The target was an L,D-TPase catalytic domain-containing protein.

Target sequence: MPTLVFSNAYRTLAWPALGLKWSARSGPWGEGELPAGRYLIGRREIVPYSSRVPEGFRDGSGQGYFVPIYPTFPTHRGKDGRLGIHPDGNKPGTRGCIGIQREHAKDFYEHIVKTPINAHLTLEVR

Starting nanobody, numbered sequentially along the chain: QWQLVESGGGLVQAGGSLRLSCTASGFTLSGYRIGWYRQTAGNEREWVAFIISGGELHYADSVKGRFTISRDNAKNTVYLQMNSLKPEDTAVYYCAAFRQYSQKPLHWGQGTPVTVSS

The predicted pose of the binder on its target:
């Protein structure tokens, strides 16, 4: 079972083992929403909650984060673009990342960073 | 010119071991994500393992506990140590290099065939 489940259709990021969900979206900018499939989470490469992220990755406090993800399948998306999970910034939507609704995005970050570093975290995109 | 070259494939009996190598020329592997994939005739390439930026290691469920990916920066080489091989592991094995955050592989290697006999 994956740790996280993102549904494009329902615009939700779920953590079933914790009984948690967040409103989230992928796209419509760039090459659109994330392709369905299994992704790895770069736990050791998380850009921590701070003001040092681009404006598009910030919540309403002026701070934000970036949780990198990597597809396990080959993709033919034509652009070199970083994919991850971050707050949905000052304009709704992303270029393909999972943007969590700004008002709740910090809560997701806090659950991620409290998880033991050796825990295996995976994401399924539907 | 940038190249990835796989080596170390061959014929091995079930339960045996092989070490595959993926050596880069024309660029330095340490700044890239490196993945191993495998392919059987008529099928899409299947992901086997990643070593991602920052050194995190990830494996497909079918190979966990049997395969180990590692990197030797001095030799500009990534290895796939394959232990307890099964006939189902028979495939052509490819390595691919990705820029740190890209979803599109920059380069694929040419592949190294592995045959695991029963």
């Amino acid at each position: 079972m994956p740790t996280l489940v993102f549904s494009n259709a329902y615009r939700t990021l779920a953590w079933p083992a914790l009984g948690l969900k967040w409103s989230a979206r992928s796209g419509p900018w760039g090459e659109g929403e994330l392709p369905a499939g299994r992704y790895l989470i770069g736990r050791r490469e998380i850009v921590p909650y701070s003001s040092r992220v681009p404006e598009g990755f910030r919540d309403g406090s002026g701070q934000g984060y970036f949780v990198p993800i990597y597809p396990t399948f080959p993709t033919h998306r034509g652009k070199d673009g970083r994919l991850g999970i971050h707050p949905d910034g000052n304009k709704p939507g992303t270029r393909g990342c999972i943007g969590i609704q700004r008002e709740h995005a910090k809560d997701f970050y806090e659950h991620i960073v409290k998880t033991p570093i050796n825990a295996h975290l995976t994401l399924e995109v539907r | 010119q940038w190249q990835l070259v796989e080596s170390g494939g061959g014929l091995v009996q079930a339960g045996g071991s092989l070490r595959l190598s993926c050596t880069a020329s024309g660029f330095t592997l340490s700044g890239y994500r490196i993945g191993w994939y495998r392919q059987t005739a008529g099928n899409e390439r299947e992901w086997v393992a990643f070593i991602i930026s920052g050194g995190e290691l990830h494996y497909a469920d079918s190979v966990k506990g049997r395969f180990t990916i590692s990197r030797d920066n001095a030799k500009n080489t990534v290895y796939l140590q394959m232990n307890s091989l099964k006939p189902e592991d028979t495939a052509v094995y490819y390595c691919a290099a990705f820029r740190q955050y890209s979803q599109k592989p920059l380069h694929w290697g040419q592949g190294t065939p592995v045959t695991v006999s029963s």

All structures and outcomes here were predicted by computation, and none was checked by experiment.

The Ile52Leu variant's predicted affinity for the target was far higher than that of the starting design. The starting nanobody could not be placed on the target with confidence, whereas the variant settled with Leu52, in CDR2, against the target's Tyr70. Leucine branches farther from the backbone than isoleucine and may have fitted the aromatic ring better, though there was no reliable earlier pose for comparison. The replacement was carried forward.

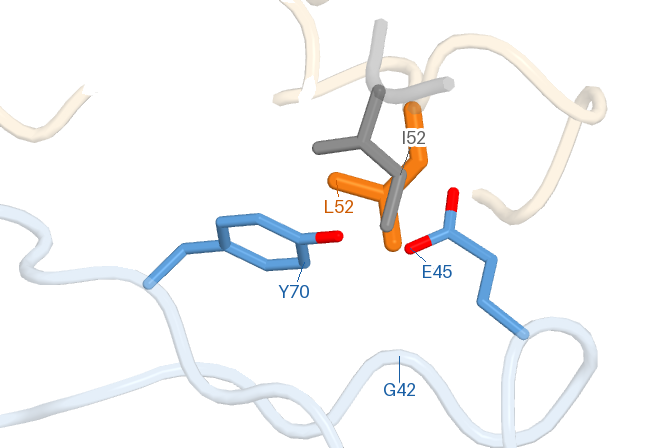
Ile52Leu is shown with the old side chain in gray, the new one in orange, and target residues Gly42, Glu45 and Tyr70 in blue. Each close-up shows one of several predicted models, with close polar atoms joined by dashes; the description keeps to bonds found in a majority of the models.

When it came to Arg33Ile, in CDR1, predicted binding got far worse than that of the best design so far. Arg33 had rested against the target's Tyr70, and with isoleucine the binder had no dependable pose. A long arginine side chain can lie across an aromatic ring, and the shorter, branched isoleucine probably could not take its place.

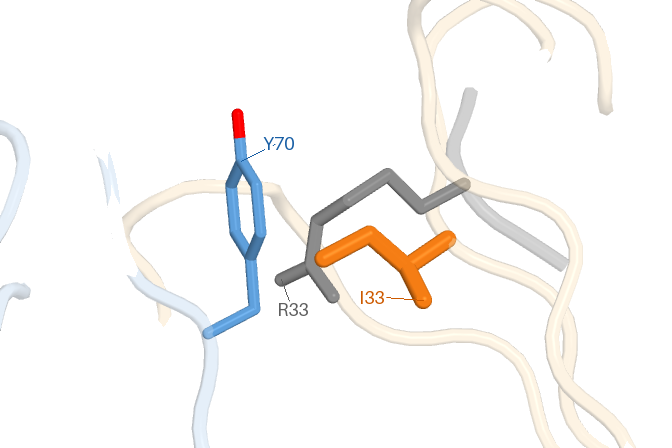
Arg33Ile is shown beside the target's Tyr70.

Modelled binding with His58Asn and Tyr101Glu worsened sharply. His58 in CDR2 had touched the target's Leu40, and Tyr101 in CDR3 had lain against the target's Arg82. With both rings gone, no convincing pose remained. Any attraction between the new glutamate and Arg82 was apparently insufficient, but the loss could not be assigned to either replacement alone.

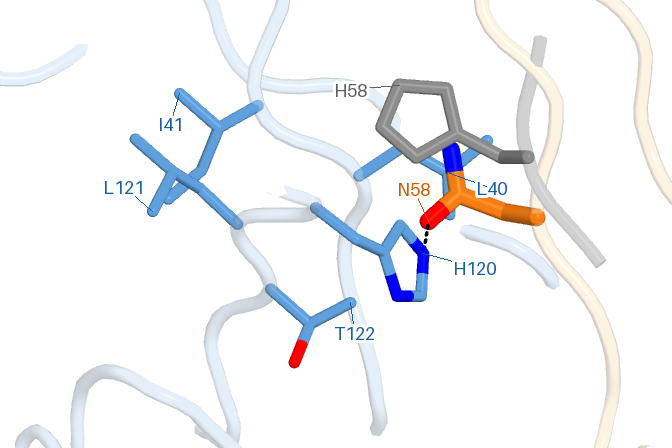
His58Asn is shown near target residues Leu40, Ile41 and His120.

The Gln103Pro variant was assessed next, and its computed binding was weaker than that of the best design so far. Gln103 in CDR3 had hydrogen-bonded through its backbone to the target's Asp80 and through its side chain to the backbone of Gly81. Proline kept a contact with the target's Leu83 and also touched Pro71, Arg77 and Gly78, but it cannot donate a hydrogen bond. The binder's Ser102 lost its bond to Asp80 too, suggesting that the new packing did not repay the polar losses.

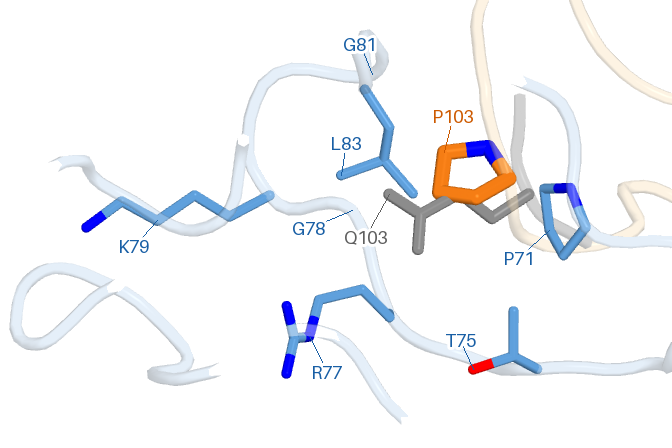
Gln103Pro is shown among target residues including Pro71, Arg77, Gly78 and Leu83.

The predicted affinity of the variant with Tyr101His and Gln103Tyr came out far behind the best design so far. His101 still touched the target's Arg82, while Tyr103 spread across the target's Pro71, Thr75, Arg77, Gly81 and Leu83 and bonded to the backbone of Lys79. However, glutamine's hydrogen bonds to Asp80 and Gly81 were gone, and the binder's Glu56 left the target's Gly42. Either the smaller ring at 101 or the bulkier residue at 103 could have been responsible.

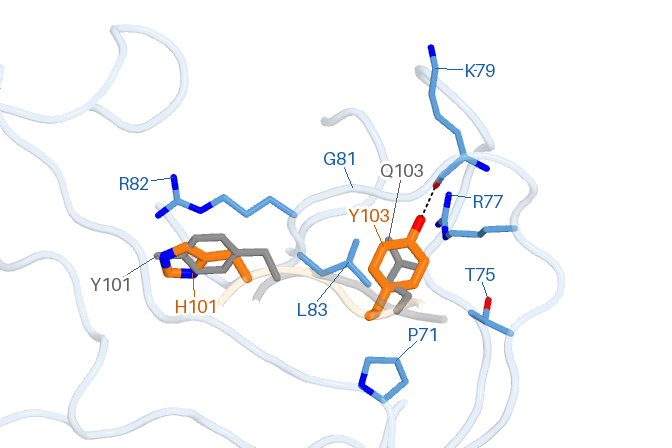
Gln103Tyr and Tyr101His are shown with target residues including Pro71, Lys79, Arg82 and Leu83.

With Arg33Tyr and Ser102Tyr, the expected affinity seemed about the same as that of the best design so far. Tyr33 kept the contact with the target's Tyr70 and bonded to the backbone of Pro71, while Tyr102 gave up serine's bond to the target's Asp80 and only grazed that loop. The pose shifted, so that CDR2 gained hydrogen bonds to the target's Glu45 and Ile41 as the binder's Gln103 let go of Gly81 and Leu83. Gains and losses may have cancelled, and neither replacement was kept.

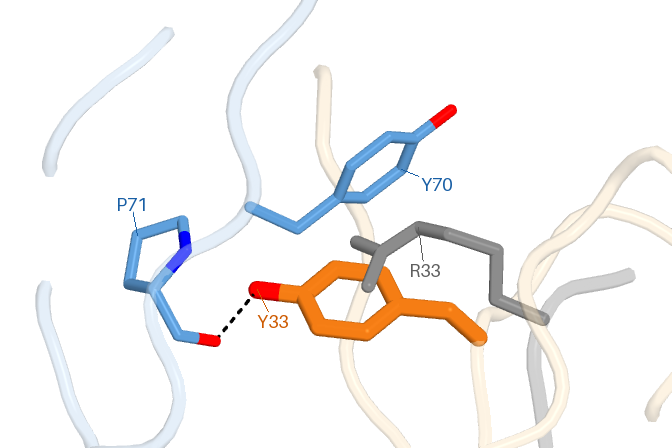
Arg33Tyr is shown beside the target's Tyr70 and Pro71.

As for Ser53Val, in CDR2, predicted binding got better. Serine had only brushed the target's Glu45, whereas Val53 formed a backbone hydrogen bond to it. The binder's Gly54 and Gln100 also gained bonds to Glu45, and Tyr101 reached the target's Pro68, although Glu56 lost contact with the target's Gly42. Valine's side chain cannot hydrogen-bond, so it may have helped by favoring a loop shape that faced the glutamate. Val53 joined Leu52 in the best design so far.

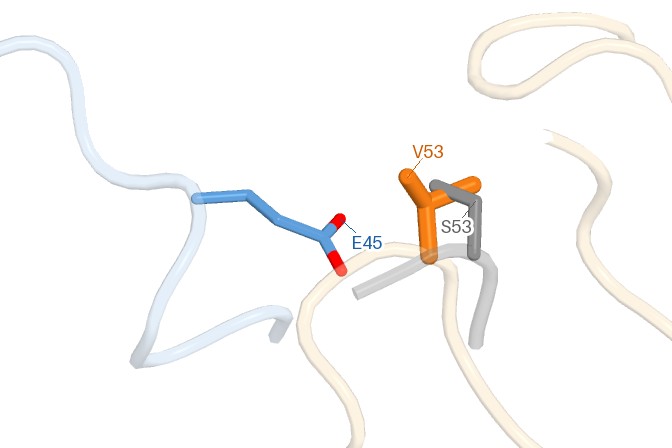
Ser53Val is shown beside the target's Glu45.

Computed binding with Gly54Lys and Tyr101Phe improved. Lys54 kept the backbone bond to the target's Glu45 and added packing against it, bringing a positive side chain near an acidic one. Phe101 retained the contacts with the target's Pro68 and Arg82 and added Tyr70, so the tyrosine hydroxyl appeared dispensable. The binder's Leu52 also reached Glu45, while His58 left the target's His120. Both replacements were carried forward, with their separate contributions unknown.

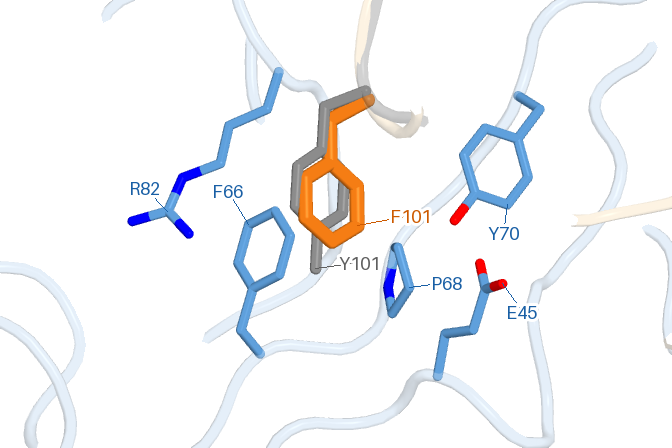
Tyr101Phe is shown among target residues including Pro68, Tyr70 and Arg82.

For the variant combining Arg33Tyr and His58Phe, modelled binding was far weaker than that of the best design so far. Each new ring kept its predecessor's target partner, Tyr70 for position 33 and Leu40 for position 58. Elsewhere, the binder's Lys54 lost its backbone bond to the target's Glu45, Phe101 left Tyr70, and Gln103 exchanged a bond to the target's Thr75 for one to the Ile69 backbone. The pair may therefore have disturbed how the loops sat even while preserving local contacts.

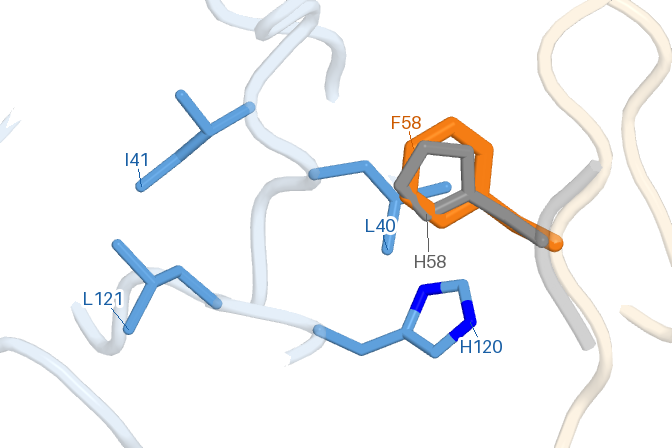
His58Phe is shown near target residues Leu40, Ile41, His120 and Leu121.

Set against the best design so far, the Leu57Thr variant came out behind in predicted affinity. Leu57 in CDR2 had made a backbone hydrogen bond to the target's His120, whereas threonine made no lasting contact. The bonds from the binder's Lys54 and Gln103 to the target's Glu45 and Thr75 also disappeared. Leucine's side chain probably mattered indirectly, by helping to position the backbone.

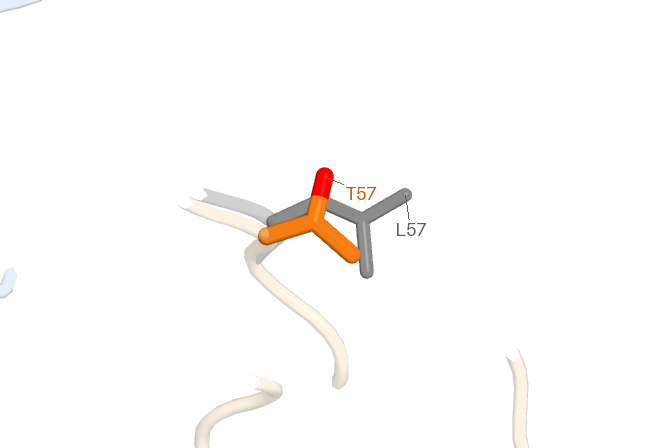
Leu57Thr is shown with no target residue close enough to be drawn.

With Arg33Tyr and Gln100Pro, the computed affinity was far lower than that of the best design so far. Tyr33 stayed against the target's Tyr70, but proline in CDR3 lost glutamine's hydrogen bond and packing with the target's Glu45. The binder's Leu52 also left Glu45, and Leu57 lost its bond to the target's His120. New contacts with the target's Pro74, Thr75 and Arg77 apparently did not compensate, though this variant alone could not separate the two replacements.

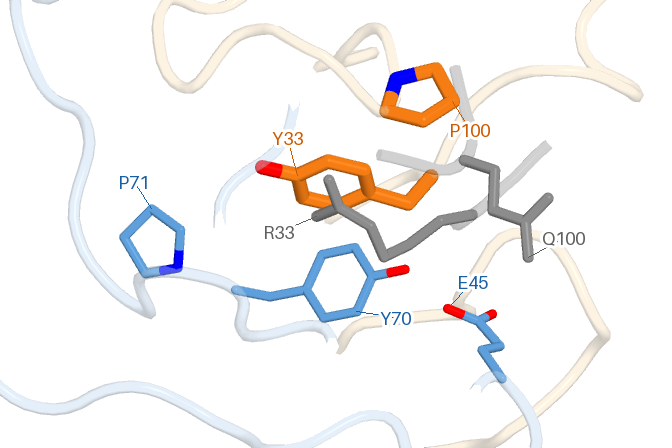
Arg33Tyr and Gln100Pro are shown with target residues Glu45, Tyr70 and Pro71.

When it came to Gln103Ala, predicted binding got worse. Glutamine had touched the target's Pro71 and Leu83 and hydrogen-bonded to Thr75, Asp80 and Gly81, and alanine kept only the Pro71 contact. The binder's Ser102 and Lys104 also lost contacts with that target loop. As with proline earlier, the result suggested that glutamine's long polar side chain helped to seat this whole stretch of CDR3.

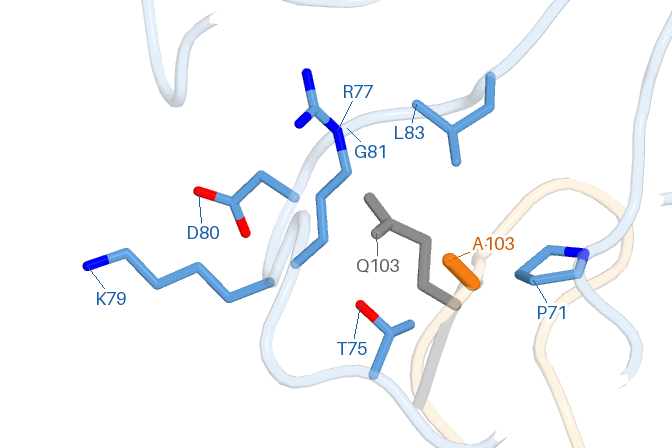
Gln103Ala is shown among target residues including Pro71, Thr75, Asp80 and Gly81.

Modelled binding with Arg33Gly worsened greatly. Glycine removed the side chain that had lain against the target's Tyr70, and the binder could no longer be placed reliably. Isoleucine had done the same, while the tyrosine variants had kept a pose, so position 33 seemed to need a side chain large enough to reach that ring.

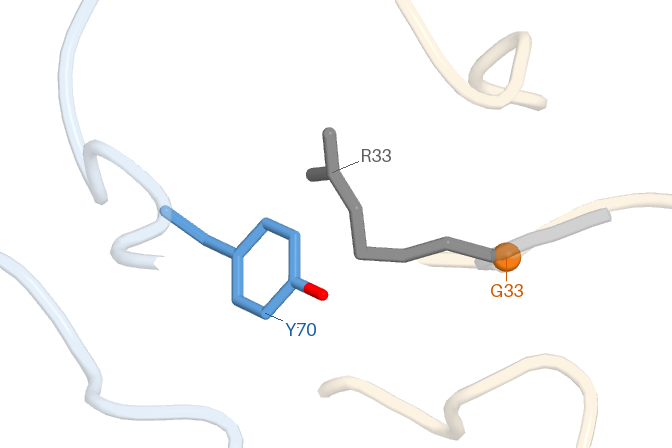
Arg33Gly is shown laid onto the earlier design's pose, beside the target's Tyr70.

Gln100Pro was then assessed alone, and its predicted binding was weaker than that of the best design so far. Proline lost glutamine's hold on the target's Glu45 and only grazed Tyr70. The binder's Val53 and Lys54 lost their backbone bonds to Glu45 as well, suggesting that CDR2 and CDR3 supported each other there. The setback was smaller than with Arg33Tyr included, which implied that the tyrosine had added a cost in that pairing.

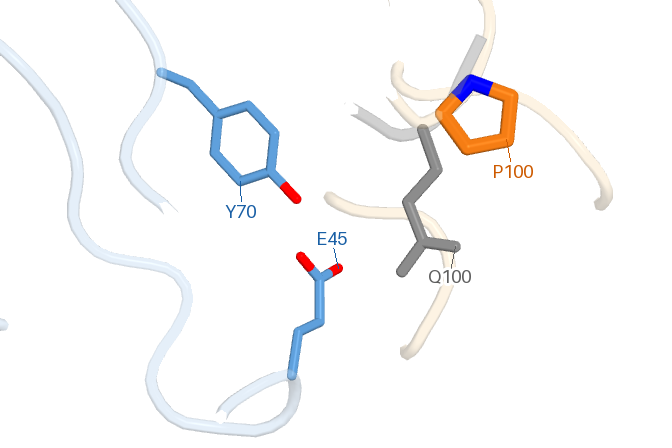
Gln100Pro is shown with the target's Glu45 and Tyr70.

The expected affinity of the variant with Gln103Ala and Lys104Ser fell behind that of the best design so far. Ala103 touched the target's Pro71 and Leu83 but made none of glutamine's hydrogen bonds. Lys104 had bonded to the target's Asp80 and the backbones of Arg77 and Gly78, whereas serine bonded to the backbones of Thr75 and Arg77. The binder's Ser102 switched from Asp80 to the target's Lys79. These rearranged bonds did not repair the loss already seen with Gln103Ala alone.

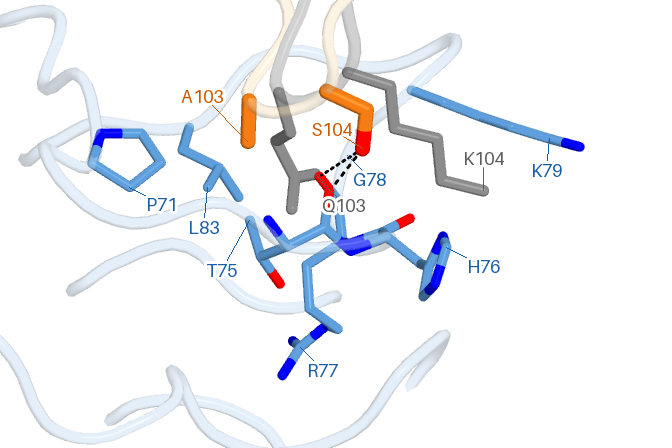
Gln103Ala and Lys104Ser are shown with target residues including Pro71, Thr75, Arg77 and Leu83.

The Glu56Thr variant's computed affinity was far lower than that of the best design so far. Glu56 in CDR2 had lain along the target's Gly42, Arg43 and Arg44, bonding to the backbones of both arginines. Threonine scarcely reached Arg44 and Glu45, and the binder's Leu52, Val53 and Lys54 each lost a contact with Glu45. A carboxylate suits backbone NH groups in a basic loop, and threonine probably lacked both the reach and the charge.

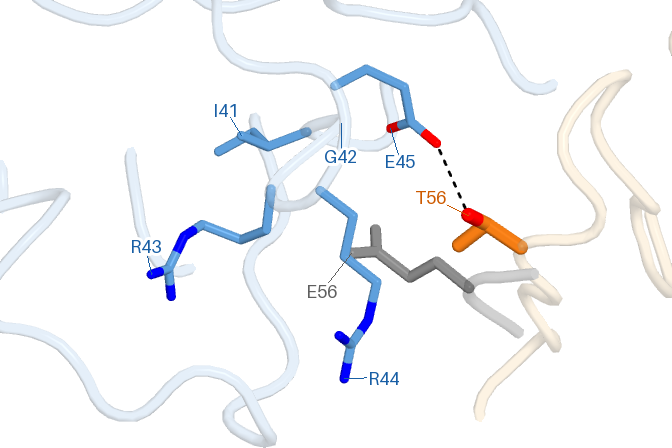
Glu56Thr is shown beside the target stretch from Ile41 to Glu45.

As for Gln100Phe, predicted binding got far worse. Phenylalanine could not reproduce glutamine's hydrogen bond to the target's Glu45 and lay against Arg82 instead. The binder's Phe101 gained a backbone bond to Arg82 but left the target's Pro68 and Tyr70, and Lys54 lost its bond to Glu45. Together with the proline result, this pointed to a need for a hydrogen-bond donor at position 100.

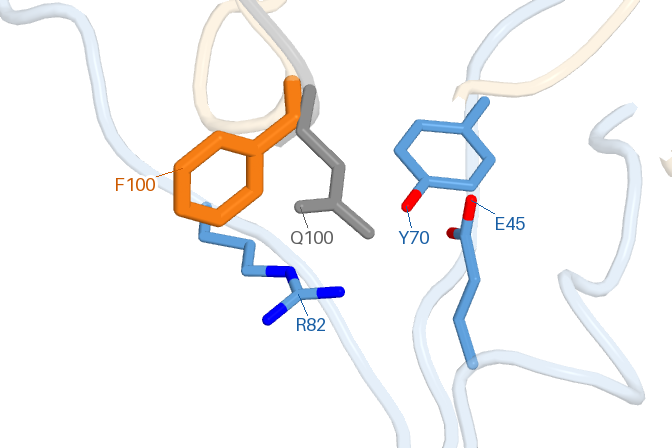
Gln100Phe is shown with target residues Glu45, Tyr70 and Arg82.

The best design overall carried Ile52Leu, Ser53Val, Gly54Lys and Tyr101Phe. It had a confidently modelled interface and was predicted to bind far better than the starting nanobody.

Final sequence: QWQLVESGGGLVQAGGSLRLSCTASGFTLSGYRIGWYRQTAGNEREWVAFILVKGELHYADSVKGRFTISRDNAKNTVYLQMNSLKPEDTAVYYCAAFRQFSQKPLHWGQGTPVTVSS

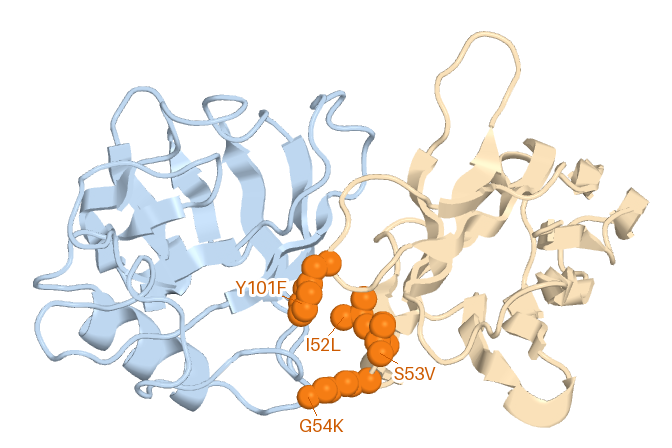
The final complex is shown with the target in pale blue, the binder in pale orange, and side chains that differ from the start as orange spheres.

The predictions favored a binder that covered the target's Tyr70 with Arg33, Leu52 and the aromatic Phe101, and surrounded the target's Glu45 with hydrogen bonds from Gln100 and the backbones of Val53 and Lys54. They also favored a long acidic side chain at binder position 56 for the target's Arg43 and Arg44, leucine at 57, and glutamine at 103, which engaged the target loop around Asp80 alongside Ser102 and Lys104. The binder's Trp47, Phe50 and His58 met the target's Leu40, and Asp61 formed a salt bridge with the target's Arg38, but no variant isolated their value. The predictions argued against small residues at 33, threonine at 56 or 57, and nonpolar or aromatic substitutes for the glutamines at 100 and 103, where new packing did not make up for lost hydrogen bonds.